A nanobody against an actinomycete histidine kinase

The target is a histidine kinase from Actinomycetes, possibly a single domain of it: MERLPELVRSAGIPVTLSVTPVAVPRLLQLTAYRIVQEALSNVVQHAAASRAAVAVRVDGGALVVDVVDDGAARPSVQPGYGLSGMRERAALVGGTLSAGPDPGGGFRVHAELPLEAP

The starting design is a 122-residue nanobody: QVQLQESGGGLVQAGGSLRLSCAKSGRTGEILVMGWFRQAPGKEREFVAAISVSGGYTNYADSVKGRFTILRDKGMNTAYLQMNSLEPEDTAVYYCAAAVGEEKFFDIDTFWGQGTQVTVSS

Predicted complex (target, then binder):
């Protein structure tokens, strides 16, 4: 969790970071970091976005990760976009990951990683 | 370089059992999680089971709960998938996956085996 500020500063676009300071298992910290890294890379490569928001919080017994950009909404996510890889990372720790157009515009990656799994 | 090698696949009749093995080789990083995914022809690869490095925590897809058991051999960097009460719908290529991390560098990568075919005949 403490490495997220450095990651978002290096993204190449303005990123708002909101992290709830809680102790979580190391495996979940590493998994969340990697998901954020991949999601931001996708924002930079695929969206005409001027900014993104990253939120990492504990909710309902899970570590919740949200990455949302303000780019033009895409009608669909193509296979091989890297989504399957992020979803598989979440599954290995007992979590879930979804991604798609955000109702408010832009693109959203949302992951839930159970705190009691690893 | 991390390499994963699956074994134990094959042809089995419905209701039968198979045990898959996945061995890690290479000297890079520490295994944090090992698991199994499967891919049937024309479908996306789907999660089956995973086990943490401690061996005390396991996770299963709903479709295999109660029939499959994932195990880990602490001393040999090997994960096993015991598959009981097999059904034709379990037919797929089964892939081993490992999440490998470097504690010092705060990094984690997922590695994949080449897959092993499991065919369940009716």
């Amino acid at each position: 969790m403490e490495r997220l500020p450095e990651l978002v500063r290096s993204a190449g676009i303005p990123v708002t970071l909101s992290v709830t300071p809680v102790a979580v298992p190391r495996l979940l910290q590493l998994t969340a970091y990697r998901i954020v890294q991949e999601a931001l890379s996708n924002v930079v490569q695929h969206a005409a976005a001027s900014r993104a928001a990253v939120a990492v919080r504990v909710d309902g017994g899970a570590l919740v990760v949200d990455v949302v950009d303000d780019g033009a909404a895409r009608p669909s996510v193509q296979p091989g976009y890297g989504l399957s890889g992020m979803r598989e990372r979440a599954a290995l720790v007992g979590g879930t990951l979804s991604a798609g157009p955000d109702p408010g515009g832009g693109f959203r990656v949302h992951a839930e990683l159970p705190l009691e799994a690893p | 370089q991390v390499q994963l090698q699956e074994s134990g696949g094959g042809l089995v009749q419905a209701g039968g059992s198979l045990r898959l093995s996945c061995a890690k080789s290479g000297r890079t990083g520490e295994i944090l999680v090992m698991g199994w995914f499967r891919q049937a022809p024309g479908k996306e690869r789907e999660f089956v089971a995973a086990i943490s490095v401690s061996g005390g925590y396991t996770n299963y897809a709903d479709s295999v709960k109660g029939r499959f058991t994932i195990l880990r051999d602490k001393g040999m960097n090997t994960a096993y998938l015991q598959m009981n009460s097999l059904e034709p719908e379990d037919t797929a290529v089964y892939y081993c996956a490992a999440a490998v991390g470097e504690e010092k560098f705060f990094d984690i990568d997922t590695f994949w085996g080449q897959g092993t075919q499991v065919t369940v005949s009716s």

All structures here are models, and every effect on binding is an estimate that no experiment has tested. Numbering runs sequentially along each chain and follows no antibody scheme.

The nanobody sits mainly against two helical stretches of the target. Its Leu32 and Val33, in CDR1, pack on target Leu27, while its Val33, Phe37, Phe47, Ala50 and Ala97 gather around target Ala91 and Leu92. Framework Arg45 forms a salt bridge with target Glu88, which binder Phe37 and Trp112 also touch. In CDR3, Phe106 and Ile108 cover target Leu30, and Asp107 pairs with target Arg34. Tyr57, in CDR2, reaches the target's C-terminal tail.

Each round mutates the reference, meaning the best design so far, and is compared with it. Mutated positions always belong to the binder.

1. Gly35 goes to Lys and Phe106 to Leu. Gly35 grazes target Leu92, and Phe106 lies against target Arg3, Gln29, Leu30 and Tyr33. In silico, the variant's affinity falls far below that of the starting design, which remains the reference. No reliable bound arrangement emerges. A long, charged lysine may fit poorly beside Leu92, but its effect cannot be separated from the loss of the aromatic ring.

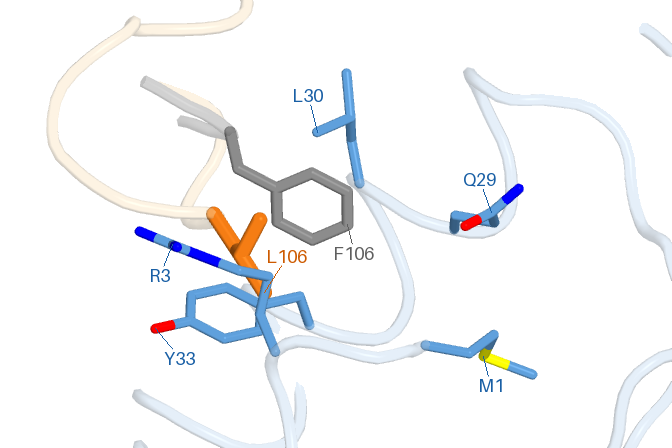
Phe106 to Leu, overlaid on the reference pose near target Met1, Arg3, Gln29, Leu30 and Tyr33, with the old side chain gray, the new one orange and target residues blue. These views use one predicted model apiece and draw its polar contacts as dashes; the text follows the consensus of the predictions, so the two can differ.

2. Ala50, which rests on target Leu92 from CDR2, goes to Ile. This variant is predicted to be a much weaker binder and is dropped. The model cannot place it with confidence. Since isoleucine is also hydrophobic, the likely trouble is size: there seems to be little room here beyond a methyl group.

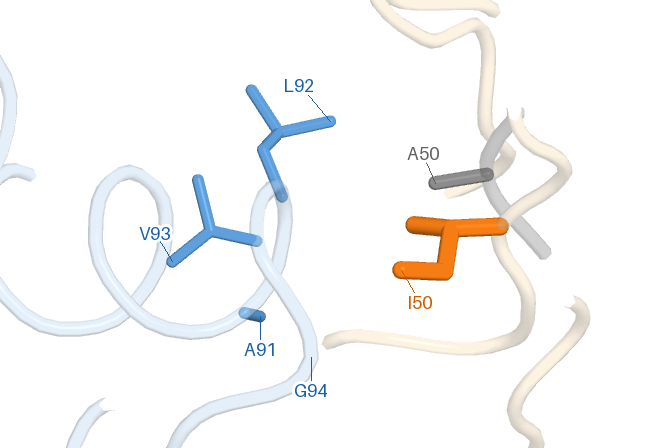
Ala50 to Ile, with target Ala91, Leu92, Val93 and Gly94.

3. Leu32 goes to Ala and Val33 to Asp. Both pack on target Leu27, and Val33 also meets target Leu92. The computed takeaway is that binding deteriorates sharply, so the reference stays. The variant finds no dependable pose. Alanine removes nonpolar surface and aspartate brings a charge between two leucines, and either could be responsible.

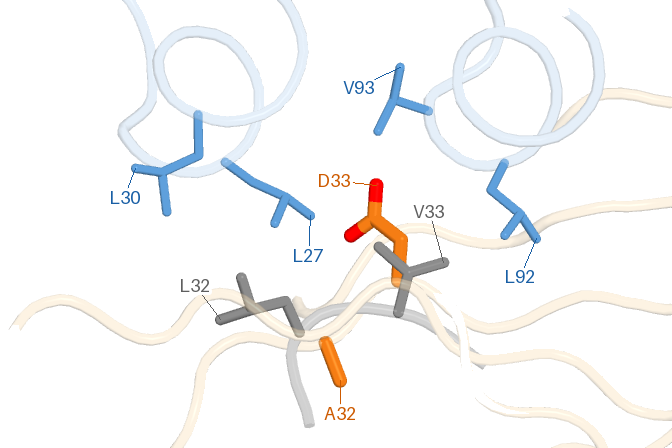
Leu32 to Ala and Val33 to Asp, with target Leu27, Leu30, Leu92 and Val93.

4. Phe106, in contact with target Arg3, Gln29, Leu30 and Tyr33, goes to Tyr. Predicted affinity turns out essentially unchanged, and the reference keeps Phe. The tyrosine packs only on Arg3. A similar aromatic ring appears sufficient, even without the full set of original contacts.

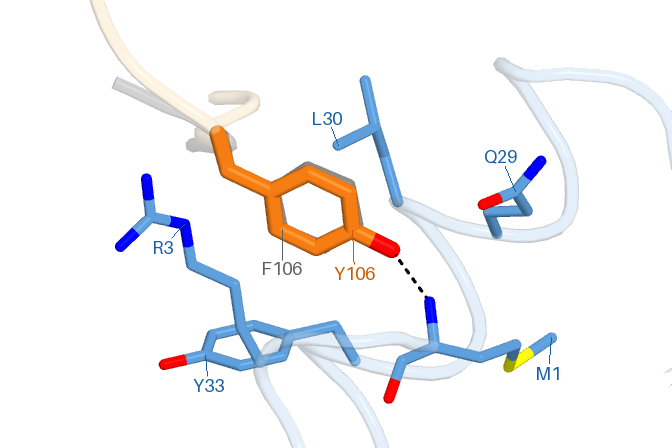
Phe106 to Tyr, with target Met1, Arg3, Gln29, Leu30 and Tyr33.

5. Leu32 goes to Pro, Val33 to Ile, Tyr57 to Ile and Asp109 to Tyr. The first two cover target Leu27, with Val33 also on Leu92. Tyr57 lies on target Ala117 and Pro118, and Asp109 brushes target Arg34 and Arg89. Modeled affinity declines steeply, and none of the mutations is kept. The placement becomes uncertain. Proline could distort CDR1, though any of the four changes may contribute.

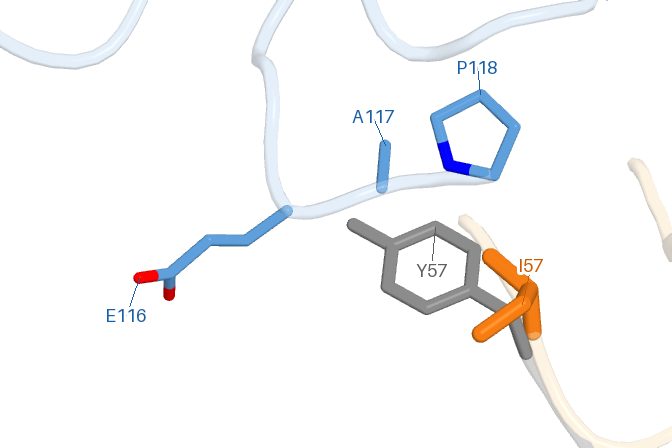
Tyr57 to Ile, overlaid on the reference pose near target Glu116, Ala117 and Pro118.

6. Glu102 goes to Val and Glu103 to Asn, both CDR3 positions in only light contact with target Arg26. The variant is expected to bind far more weakly and is set aside. It has no convincing pose, which such slight contacts do not readily explain. Removing two negative charges near an arginine, or reshaping the loop, might account for it.

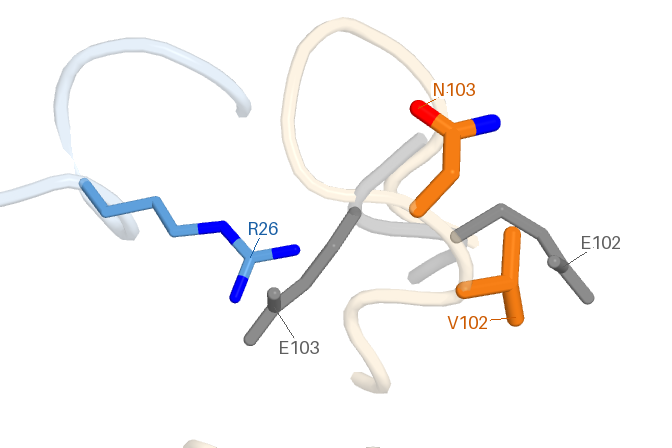
Glu102 to Val and Glu103 to Asn, with target Arg26.

7. Phe106 goes to Asp, replacing the ring that lies on target Arg3, Gln29, Leu30 and Tyr33. In the model, binding deteriorates severely, and Phe stays. No trustworthy complex results. Despite the nearby arginine, a short carboxylate is apparently no substitute for a large, uncharged ring, which may support the loop as well as touch the target.

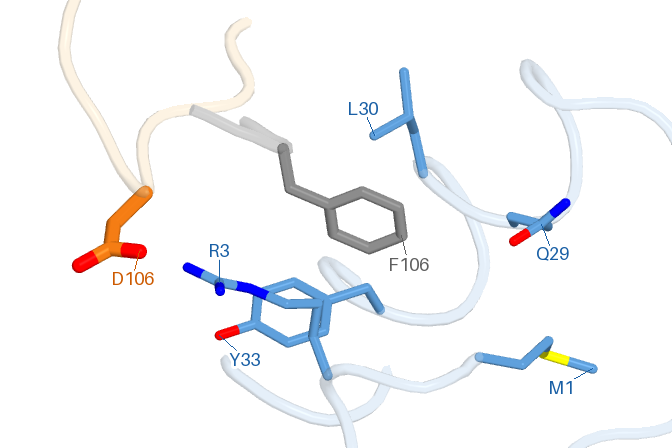
Phe106 to Asp, overlaid on the reference pose near target Met1, Arg3, Gln29, Leu30 and Tyr33.

8. Ile108, which packs on target Leu30, goes to Leu. Computed affinity comes out about the same, so the reference is unchanged. The leucine keeps that contact and adds backbone hydrogen bonds with target Arg34 and Arg89, while binder Ala97 loses its packing on target Leu92. The gains and loss may cancel, and either isomer seems to suit Leu30.

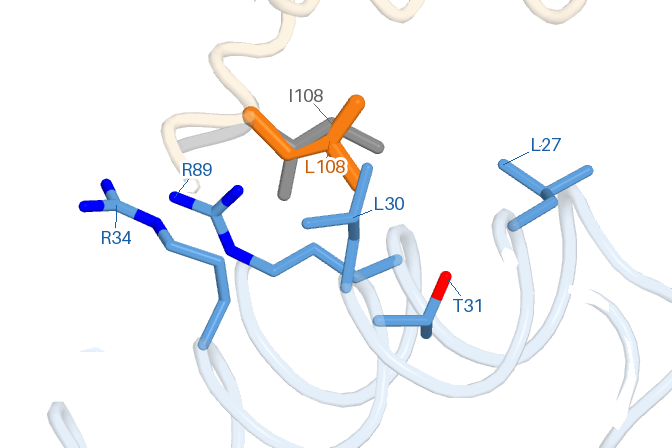
Ile108 to Leu, with target Leu27, Leu30, Thr31, Arg34 and Arg89.

9. Ala99 goes to Thr, Glu102 to Met, Phe106 to Val and Thr110 to Asn. On the target, Ala99 skims Leu92, Glu102 skims Arg26, Thr110 skims Arg89 and Leu92, and Phe106 covers the patch from Arg3 to Leu30 and its neighbors. In silico, affinity declines, and the set is discarded. Thr99 reaches target Leu27, Met102 makes a backbone hydrogen bond with Arg26, Val106 retains only Arg3, and Asn110 stays marginal. Losing the ring is a plausible cause, but it is not isolated.

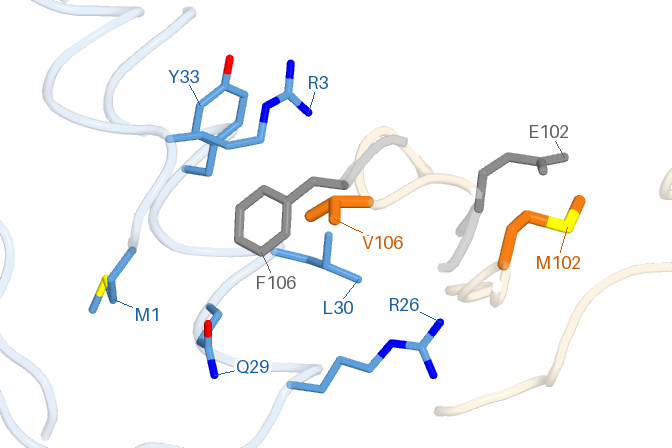
Phe106 to Val and Glu102 to Met, with target Met1, Arg3, Arg26, Gln29, Leu30 and Tyr33.

10. Ala50, seated against target Leu92, goes to Lys. The variant is a far weaker binder by prediction and is not retained. Its position on the target is unresolved. With both isoleucine and lysine faring badly, crowding is the simplest shared explanation, perhaps compounded here by a buried charge.

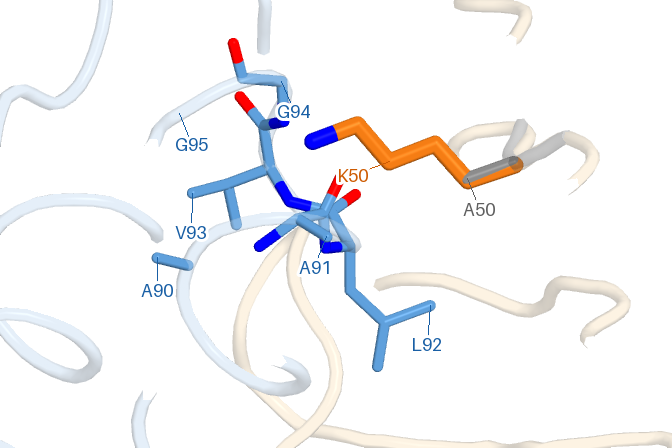
Ala50 to Lys, overlaid on the reference pose near target Ala90 through Gly95.

11. Val33 goes to Pro, Asn59 to Glu, Ala99 to Lys and Phe106 to Tyr. Val33 bridges target Leu27 and Leu92, Asn59 grazes target Ala91 and Gly94, Ala99 grazes Leu92, and Phe106 lies on the Arg3 and Leu30 patch. Predicted binding deteriorates greatly, leaving the reference in place. No credible pose is found. Tyr106 is tolerated alone, so suspicion falls on the proline and the new charges around the nonpolar center.

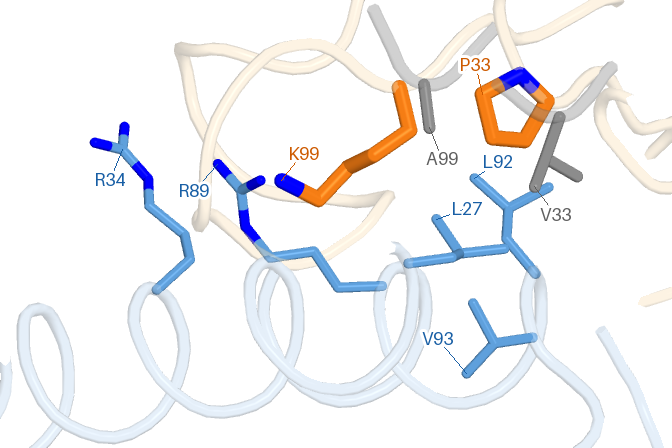
Val33 to Pro and Ala99 to Lys, overlaid on the reference pose near target Leu27, Arg34, Arg89, Leu92 and Val93.

12. Asp109, at the fringe of target Arg34 and Arg89, goes to Thr. Modeled affinity turns out level with the reference, which keeps Asp. The threonine makes no lasting contact, and binder Ala97 slips off target Leu92. The aspartate's charge seems to contribute little in this design.

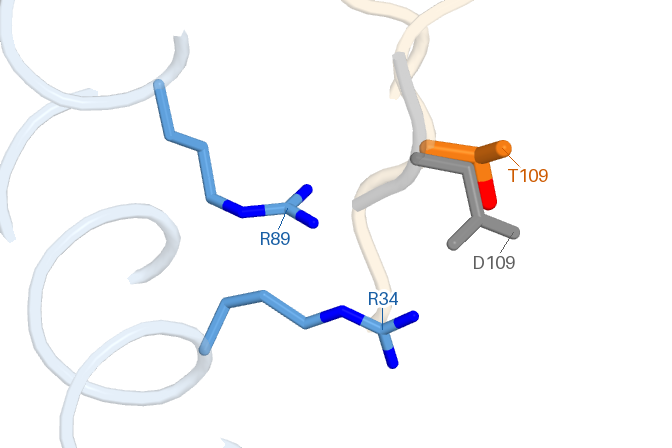
Asp109 to Thr, with target Arg34 and Arg89.

13. Tyr57, lying on target Ala117 and Pro118, goes to Arg. In silico, affinity improves, and this variant becomes the reference. The arginine donates a hydrogen bond to the backbone of target Pro114 and packs on Glu116 and Ala117, although binder Ala97 loses contact with target Leu92. Its reach and hydrogen bonding probably anchor the tail better than the ring does, and its charge may suit the nearby glutamate.

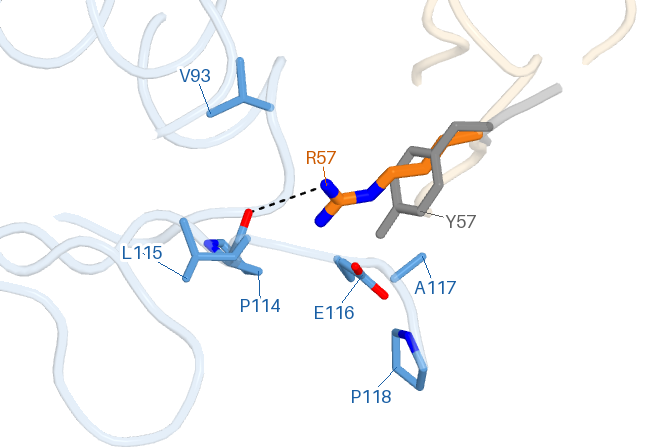
Tyr57 to Arg, with target Val93 and Pro114 through Pro118.

14. Arg57 goes to Met, Glu103 to Gln, Phe106 to Glu and Thr110 to Glu. In the new reference, Arg57 bonds to target Pro114, Glu103 packs on target Arg26, Phe106 touches target Arg3, Leu30 and Tyr33, and Thr110 brushes target Arg89 and Leu92. The variant is computed to be a much weaker binder and is rejected. Met57 still packs on the tail but lacks the hydrogen bond, Gln103 leaves Arg26, and Glu106 keeps only Arg3. Glu110 gains a salt bridge with Arg89, which apparently cannot offset the combined changes.

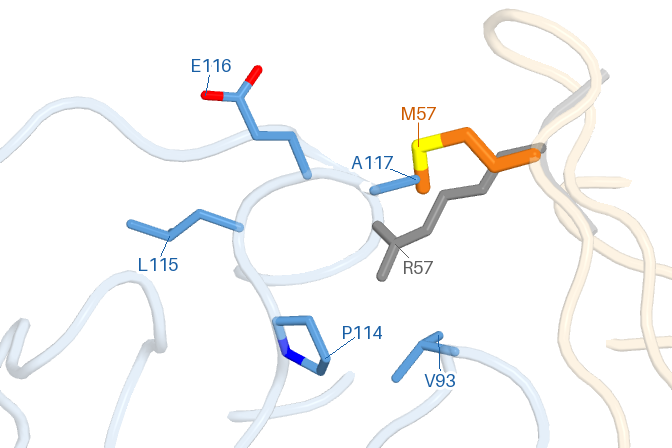
Arg57 to Met, with target Val93 and Pro114 through Ala117.

15. Thr28 goes to Asn and Ala99 to Leu. Thr28 has no persistent target contact, and Ala99 only just reaches target Leu92. The takeaway from modeling is that binding improves, and both mutations enter the reference. Leu99 packs on Leu92, as binder Phe47 and Ala97 now do too, while Asn28 stays clear of the target. Fuller enclosure of Leu92 is the likely reason, though neither mutation is tested alone.

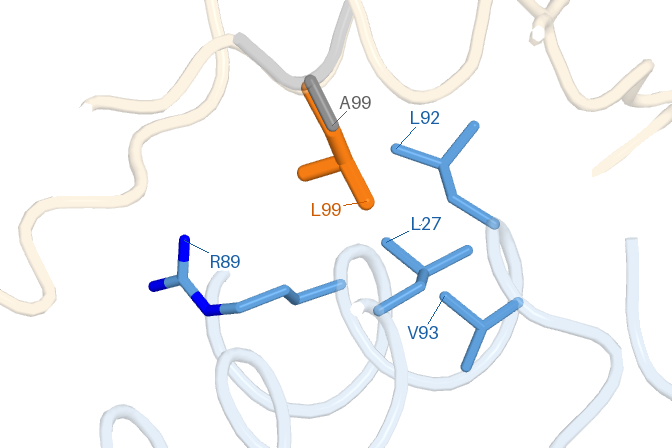
Ala99 to Leu, with target Leu27, Arg89, Leu92 and Val93.

16. Leu99, now packed on target Leu92, goes to Ile. Predicted affinity turns out lower, so Leu stays. The isoleucine touches both Leu92 and target Leu27, but binder Phe47 loses Leu92 and binder Phe106 loses target Tyr33. Branching next to the backbone may shift the fit enough to loosen contacts elsewhere.

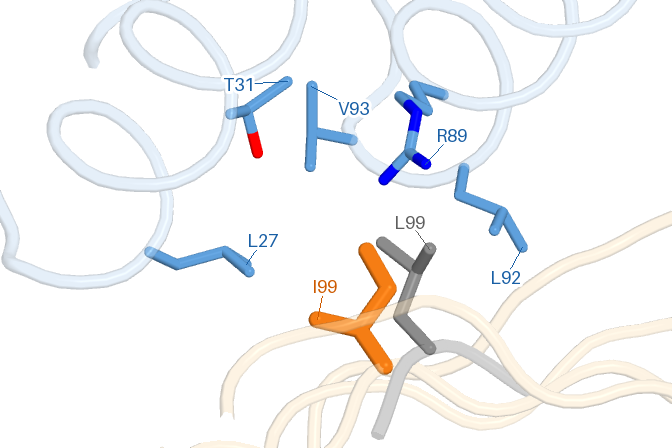
Leu99 to Ile, with target Leu27, Thr31, Arg89, Leu92 and Val93.

17. Val33, between target Leu27 and Leu92, goes to Ile. The variant's modeled affinity declines, and the reference keeps Val. Isoleucine holds both contacts and adds target Val93, while binder Ala97 comes away from Leu92. The extra carbon may overfill an already snug site.

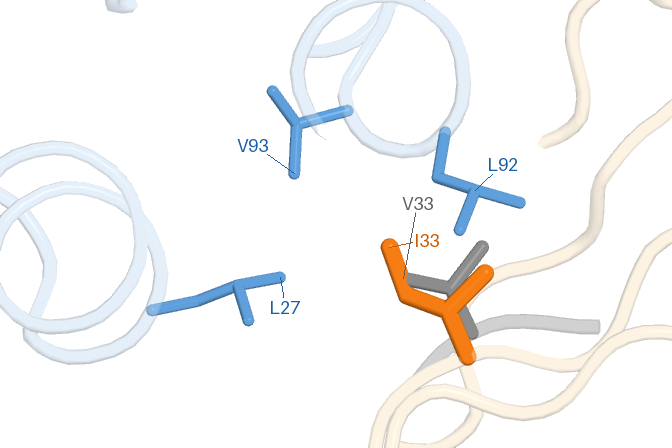
Val33 to Ile, with target Leu27, Leu92 and Val93.

18. Val53 goes to Met, and Gly101, Ile108 and Thr110 each go to Leu. Val53 and Gly101 make no regular target contact, Ile108 packs on target Leu30 and Arg34, and Thr110 grazes target Arg89 and Leu92. The variant is predicted to be a stronger binder and becomes the reference. Leu101 and Leu108 both pack on Leu30, Leu108 makes a backbone hydrogen bond with Arg89, and Leu110 lies along that arginine. Binder Phe37 gains target Ala91, while Met53 stays out of contact. Broader nonpolar coverage probably helps, but no single mutation can be credited, and Leu108 alone is neutral in round 8.

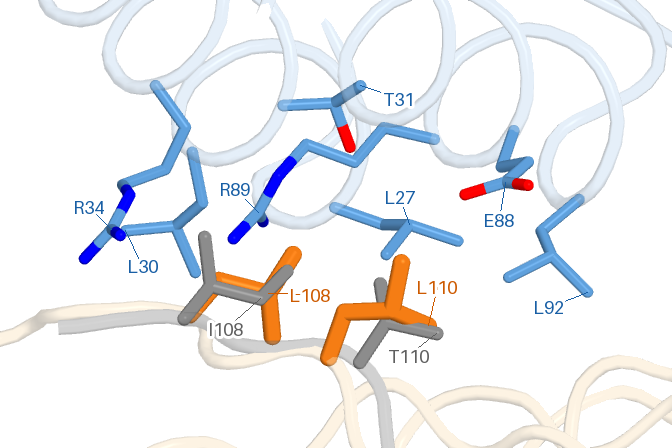
Ile108 to Leu and Thr110 to Leu, with target Leu27, Leu30, Thr31, Arg34, Glu88, Arg89 and Leu92.

The best design overall is the round 18 variant: QVQLQESGGGLVQAGGSLRLSCAKSGRNGEILVMGWFRQAPGKEREFVAAISMSGGRTNYADSVKGRFTILRDKGMNTAYLQMNSLEPEDTAVYYCAALVLEEKFFDLDLFWGQGTQVTVSS

It carries Asn28, Met53, Arg57, Leu99, Leu101, Leu108 and Leu110, and is predicted to bind far better than the start, with a confidently modeled interface. Some unmutated residues change partners: binder Asp107 now forms a salt bridge with target Arg3, Asp109 forms one with target Arg34, and Phe106 holds Arg3 through a backbone hydrogen bond.

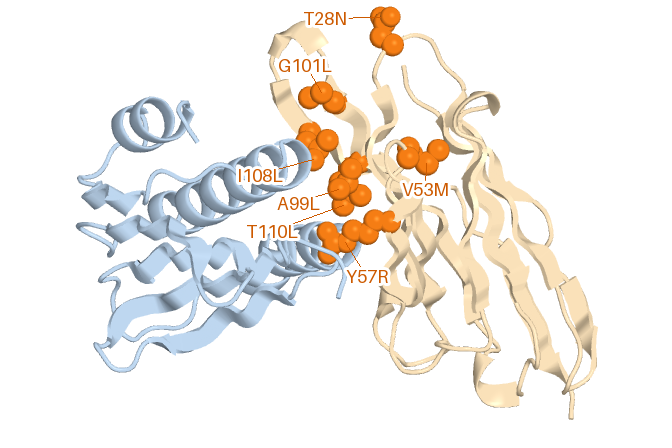
The whole final complex, with the target pale blue, the binder pale orange and side chains that differ from the start as orange spheres.

The predictions favor a closely fitted nonpolar surface over target Leu27, Leu30, Ala91 and Leu92. Binder Leu32 and Val33 cover Leu27, while Val33, Phe37, Phe47, Ala50, Ala97 and Leu99 enclose Leu92. Shape matters here, with Ala preferred at 50, Val over Ile at 33 and Leu over Ile at 99. In the best model, leucines at binder 101 and 108 cover target Leu30, and another at 110 packs on target Arg89.

Around that center, the predictions favor Arg at binder 57 to reach the backbone of target Pro114, and an aromatic ring at binder 106. Acidic residues at 107 and 109 pair with target arginines, though 109 tolerates Thr in the starting design, and the glutamates at 102 and 103 are best not removed together. The clearest things to avoid are bulk at 50 and Asp at 106. Prolines at 32 or 33 and charges beside target Leu92 also look unfavorable, although most of that evidence comes from combined mutations.